A methionine on a surface loop of Streptomyces acetyl-CoA synthetase marks the site considered here. Together with a neighbouring proline and a leucine on the adjoining strand, it forms a hydrophobic patch bordered by polar and charged residues. The binder is a 71-residue helical minibinder. All structures and binding effects described below are computed, not measured.

Target sequence: MTPSSSPRGTTTATPSSGCVAGSATVTHSSGDASVESLCVRSGTTVTVVLEPRSQGSWPQPRSSNPMLALVASSVADGKGGLRVTVRAARIGAASVTWGPENAPLFTLRLSVAAYPVQ

Starting binder: NNANLSEEEFYRLLRKNVRQEFRRRLRKGGRRGRREIREFLREMDEFADDPRYRRLLRRAKRIYRRWLREN

A model of the two together, with the target as the first chain:
């Protein structure tokens, strides 16, 4: 597992199999696992689509490290769902969390890797 | 759909997000709160190559050190 790989001197710079570049979409329903991990390259915009909950609306998300993973927008879809955009601005790791700190409804763990030269 | 943030808009959102997270950690208080604030400041220091992040870091450090003296 190599979420931040910059192979210099090789014939082909291959992105890590788990690291998305440019844009990524994560769709989450309340029946899914409450924690999900994603590897992206720096500069990637991550769109998180939260399906309506059976109980209540989705709270606003928060980033554990906004300098690395910035919550740029959080817009309700009018049907109980939430569409959130996160900008992966710098290399490192951060979490984006919805819900109470001691009992989160959903946590997205982001690993942000260097963008290879192309 | 979203990704066309101007630099000014990006910085404004960054400032807002950082302030919210910093305040959240200050409100926890106690040993856990202090540990999380120190960790946050250490993480921010890694981004000090950008003058705008550096400004935010300096302000956060000043607020935290004043808070420690008063508590």
């Amino acid at each position: 597992m190599t979420p931040s790989s910059s192979p210099r001197g090789t014939t082909t710079a291959t992105p890590s199999s788990g690291c998305v570049a440019g844009s990524a979409t994560v769709t989450h329903s309340s029946g899914d696992a409450s924690v999900e991990s994603l590897c992206v390259r720096s500069g990637t915009t991550v769109t998180v689509v939260l399906e309506p909950r059976s109980q209540g609306s989705w709270p606003q998300p928060r980033s554990s490290n906004p300098m690395l993973a910035l919550v740029a927008s959080s817009v309700a879809d009018g049907k109980g769902g939430l569409r959130v955009t996160v900008r992966a601005a710098r290399i490192g790791a951060a979490s984006v969390t919805w819900g109470p700190e001691n009992a989160p409804l959903f946590t997205l763990r982001l690993s942000v890797a260097a963008y290879p030269v192309q | 759909n979203n990704a066309n943030l101007s630099e000014e808009e990006f910085y404004r959102l960054l400032r807002k997000n950082v302030r919210q997270e910093f305040r959240r950690r200050l409100r926890k208080g106690g040993r856990r709160g202090r540990r999380e604030i120190r960790e946050f400041l250490r993480e921010m220091d890694e981004f000090a190559d950008d003058p705008r992040y550096r400004r935010l870091l300096r302000r956060a450090k000043r607020i935290y050190r004043r808070w420690l003296r008063e508590n």

At the outset, binder helix 1 lays F10, L13, L14, N17 and V18 across target P66 and L70. Binder M44 and F47 on helix 2 and Y53 on helix 3 gather around target M67, while salt bridges reach target R90 and E101. Every swap is made in the binder.

## Round 1: N17Q

The model suggests that N17Q leaves affinity far higher than before. Like asparagine, glutamine rests against target P66 and L70, but it also meets target V71 and hydrogen bonds to its backbone. The extra methylene probably brings the amide within reach of that strand. This variant becomes the running best.

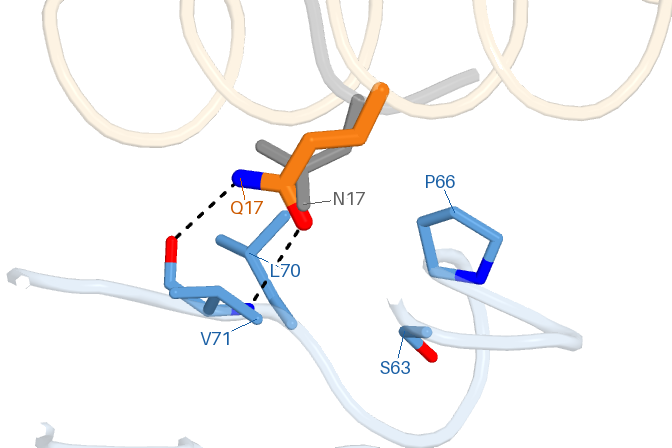
N17Q beside target S63, P66, L70 and V71, with the old side chain gray, the new one orange and target residues blue. Each close-up shows one of several predicted models, with close polar atoms joined by dashes; some don't hold up in repeat predictions, and the text doesn't count them.

## Round 2: F10Q, Q17S, Y53D

For the F10Q, Q17S and Y53D variant, predicted affinity declines sharply, and no reliable pose emerges. Serine is probably too short to reach target V71, and the other swaps remove rings that cover target L70 and M67. Their separate costs are unknown, and none is kept.

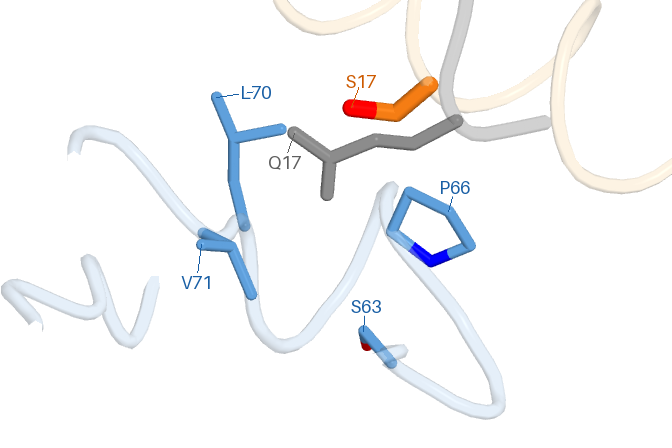
Q17S with target S63, P66, L70 and V71.

## Round 3: F47D

Incorporating F47D is expected to reduce affinity. Phenylalanine lies against target M67, L68 and R90, whereas aspartate only grazes R90. A negative charge near that arginine apparently cannot repay the lost packing, so the swap is dropped.

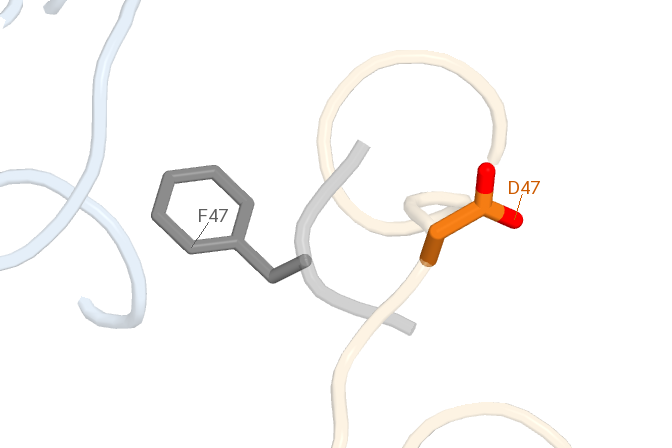
F47D, with the old binder laid onto the new pose.

## Round 4: L13F, E21D, R25G, F47Y

Under L13F, E21D, R25G and F47Y, modelled binding is far worse. The original residues touch target L70 and A72 (position 13), S64 (21 and 25), and M67, L68 and R90 (47). The variant cannot be placed with confidence, so no new contacts explain the loss. The running best stands.

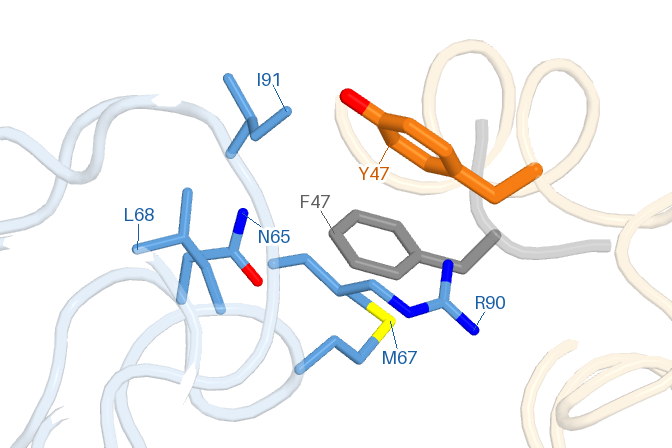
F47Y laid onto the earlier design's pose, near target N65, M67, L68 and R90.

## Round 5: A3F, E43M, F47Y, Y53I

With A3F, E43M, F47Y and Y53I, the predicted interaction is reinforced. On helix 2, M43 settles against target N65 and M67, which glutamate scarcely reaches, and Y47 hydrogen bonds to N65 while still covering M67 and R90. Binder I53 stays on target M67, and F3, in a loop, has no lasting contact.

Elsewhere, binder D50 gains a salt bridge to target R90, while contacts with target S64 fade. A more hydrophobic surround for M67 plausibly helps, although no swap is isolated. All four carry forward.

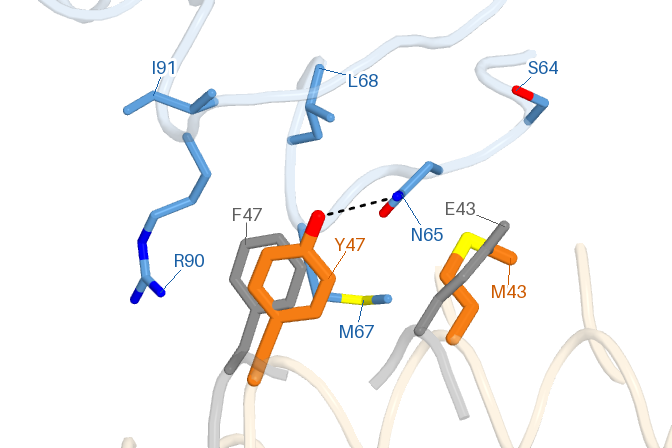
F47Y and E43M around target N65, M67, L68 and R90.

## Round 6: F10Y, V18A, K61R

The model suggests that F10Y, V18A and K61R leave affinity about where it was. Binder Y10 adds a hydrogen bond to target R90, but A18 nearly loses target P66, and Y47 loses its bond to target N65. Position 61 makes no steady contact. Gains and losses may cancel, and the set is not adopted.

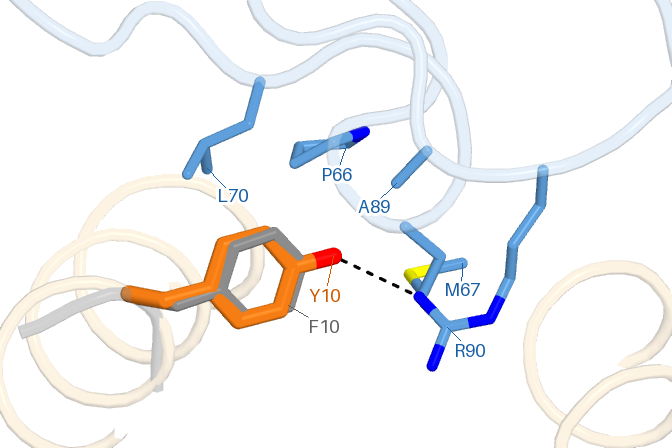
F10Y near target L70, A89 and R90.

## Round 7: L14F

For the L14F variant, computed affinity falls steeply. Both side chains touch target P66, M67 and L70, but other binder residues shift: L13 leaves target L70, F10 trades target A89 for R87, and Y47 loses its hydrogen bond. The ring seems too bulky for this central position, so leucine stays.

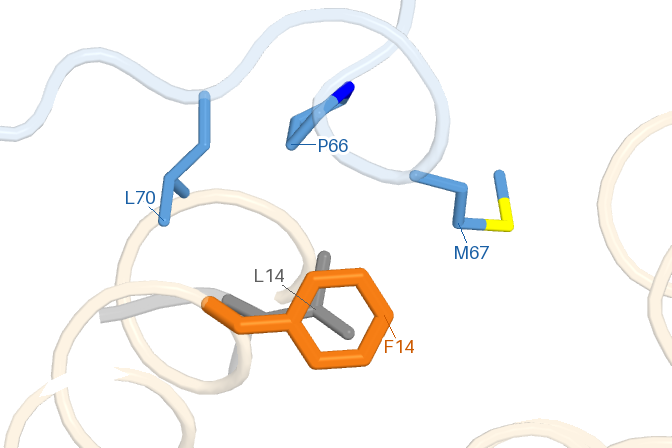
L14F against target P66, M67 and L70.

## Round 8: F10H, K28N, Y47T

Incorporating F10H, K28N and Y47T is predicted to reduce affinity greatly. Binder H10 keeps target L70 but loses A89, N28 forfeits the salt bridge to target E101, and T47 touches target M67 and R90 without bonding to N65. Smaller side chains probably loosen several parts of the interface at once. All are discarded.

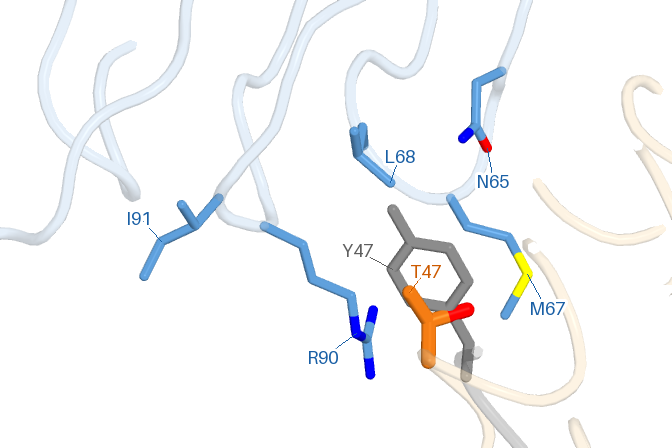
Y47T near target N65, M67, L68 and R90.

## Round 9: N2T, N4Y, E21V, I53W

Under N2T, N4Y, E21V and I53W, predicted binding is much worse. Loop position 2 loses target G22 and T45, position 4 remains unengaged, and V21 gains packing against target P66. Binder W53 still meets target M67, but K28 and Y47 lose their polar links to the target. Crowding by tryptophan is one possible cause. The running best is unchanged.

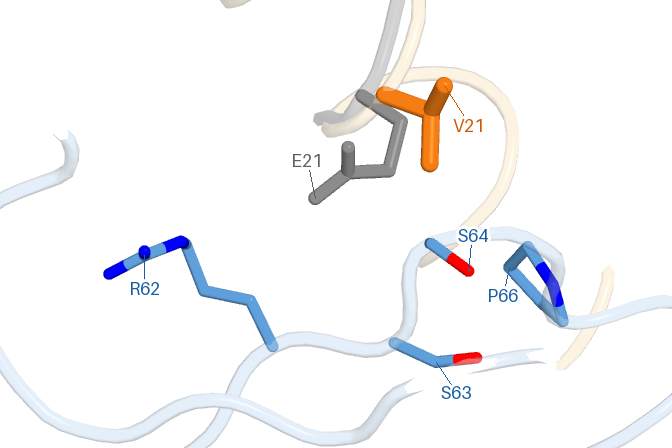
E21V beside target R62, S63, S64 and P66.

## Round 10: V18A, R25Q, D50N, I53V

With V18A, R25Q, D50N and I53V, the modelled interaction is undermined. The shorter A18 and V53 withdraw from target P66 and M67, respectively, neutral N50 loses the salt bridge to target R90, and Q25 gives up a faint contact with target S64. These losses may add up, and none of the swaps is retained.

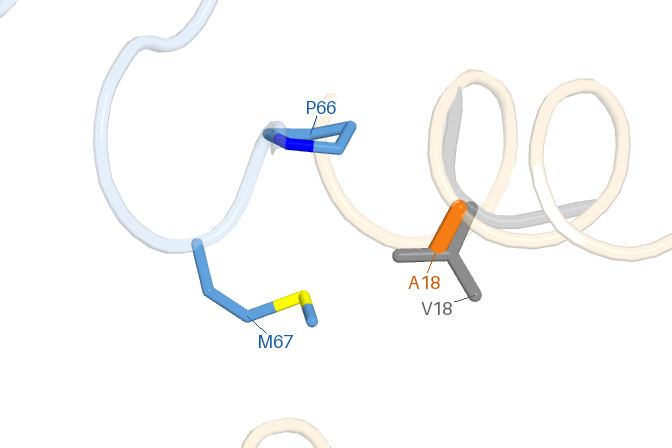
V18A with target P66 and M67.

## Round 11: Y64F

The model suggests that Y64F leaves affinity essentially unchanged. Neither ring at this helix 3 position steadily touches the target, so the hydroxyl probably contributes little. Tyrosine stays.

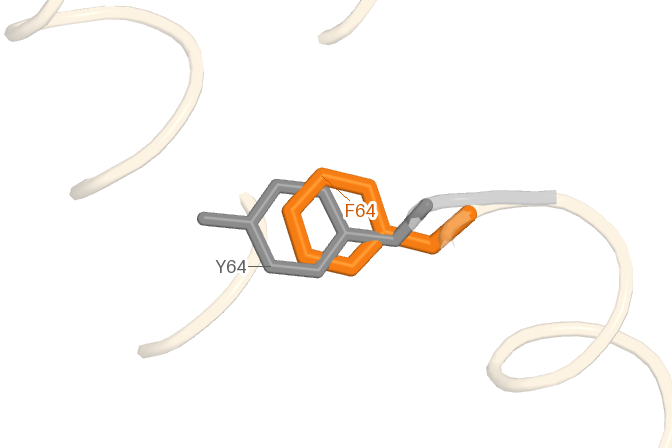
Y64F, with no target residue close enough to draw.

## Round 12: R25S

For the R25S variant, predicted affinity holds steady. The helix 1 arginine only brushes target S64, and serine makes no lasting contact. Meanwhile, binder E21 gains a salt bridge to target R62, and V18 slips off target P66. Arginine appears dispensable here, but the running best stands.

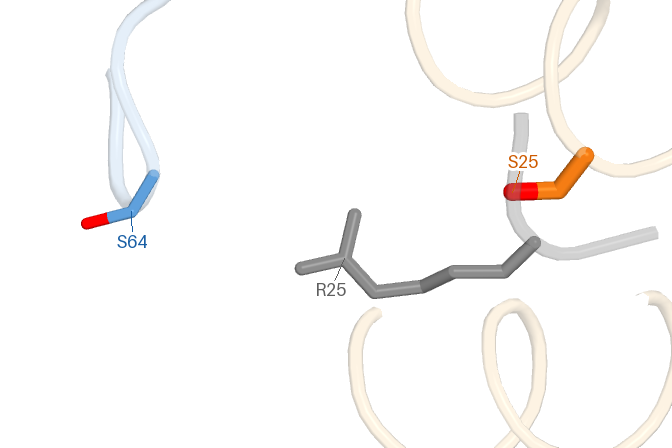
R25S near target S64.

## Round 13: K61R

Incorporating K61R is not expected to alter affinity appreciably. The swap preserves the charge at a helix 3 position where neither residue engages the target. It is not carried forward.

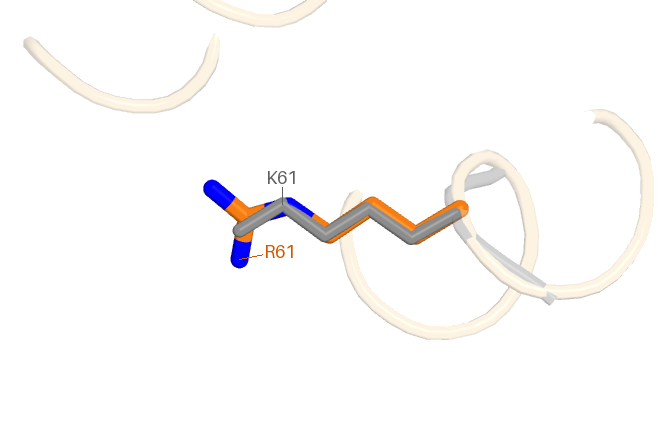
K61R, with no target residue near enough to appear.

## Round 14: F10Y, R19E, I37G

Under F10Y, R19E and I37G, computed binding is better. Tyrosine keeps the contacts with target L70 and A89, adds R87, and hydrogen bonds to R90. Positions 19 and 37, on helices 1 and 2, have no steady contact before or after.

Binder V18 is intact, unlike in round 6, which may let a benefit from tyrosine show, although indirect effects of the other swaps remain possible. All three join the running best.

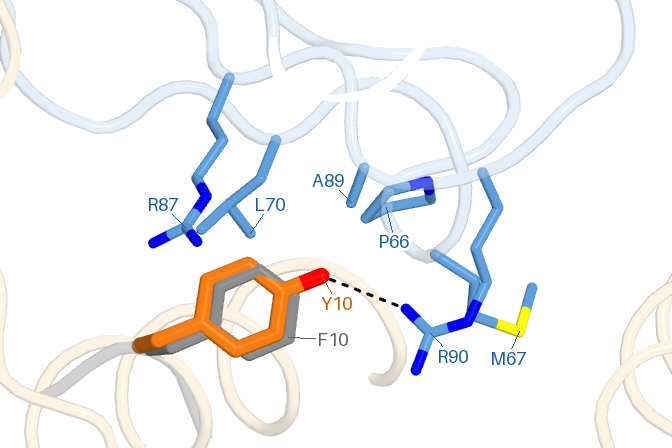
F10Y among target L70, R87, A89 and R90.

## Round 15: Y47F

With Y47F, the predicted interaction is largely undisturbed. The hydrogen bond to target N65 disappears, but the ring still covers target M67 and R90, and binder D49 replaces D50 as the salt bridge partner of R90. Taken with round 3, this suggests that the ring matters more than its hydroxyl. Y47 remains.

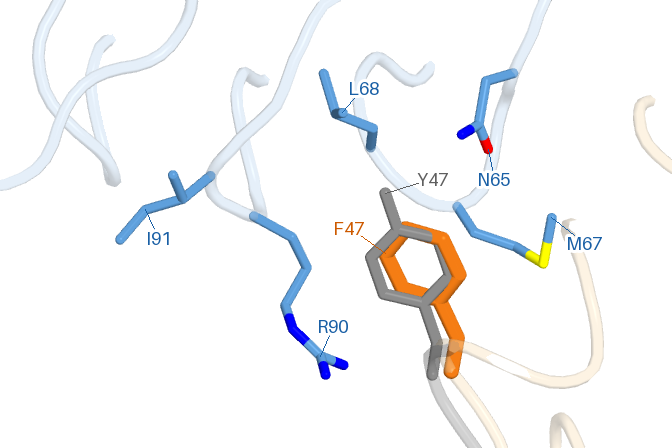
Y47F beside target N65, M67, L68 and R90.

## Round 16: Y11M, V18E, E21T

The model suggests that Y11M, V18E and E21T leave affinity far lower than before. On helix 1, M11 loses a faint contact with target R90, while E18 and T21 gain hydrogen bonds to the backbones of target M67 and S63, respectively. However, binder M43 leaves target M67, Y47 loses its hydrogen bond, and R52 approaches the like-charged target R90. Burying glutamate against hydrophobic residues may cost more than the new bonds return. The swaps are rejected.

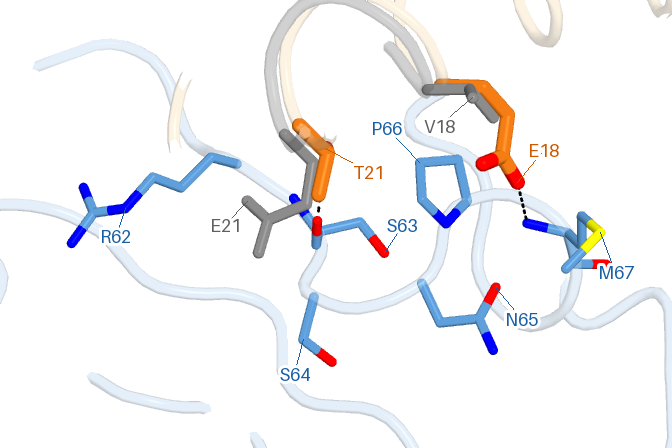
V18E and E21T along target residues R62 to M67.

## What the target favors

The best design overall comes from round 14 and is predicted to bind far better than the start. It carries A3F, F10Y, N17Q, R19E, I37G, E43M, F47Y and Y53I.

Final binder: NNFNLSEEEYYRLLRKQVEQEFRRRLRKGGRRGRREGREFLRMMDEYADDPRIRRLLRRAKRIYRRWLREN

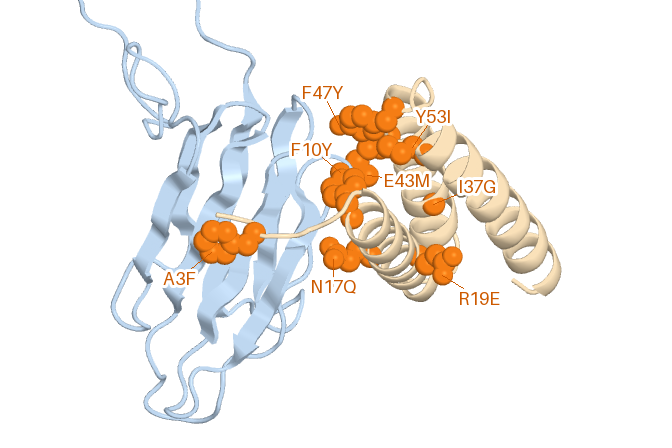
The final complex, with the target pale blue, the binder pale orange and side chains that differ from the start as orange spheres.

The predictions favor a snug hydrophobic cover over target P66, M67 and L70, with polar contacts at its edge. On binder helix 1, the clearest preferences are glutamine at 17, reaching the backbone of target V71, and leucine rather than phenylalanine at 14. Position 47 favors an aromatic ring, either phenylalanine or tyrosine.

Combined swaps lend less certain support to tyrosine at 10, valine at 18, methionine at 43 and isoleucine at 53, and to salt bridges from binder K28 to target E101 and from a binder loop aspartate to target R90. The predictions disfavor acidic or small polar side chains over the hydrophobic patch and extra bulk at its centre, while conservative swaps away from the interface change little.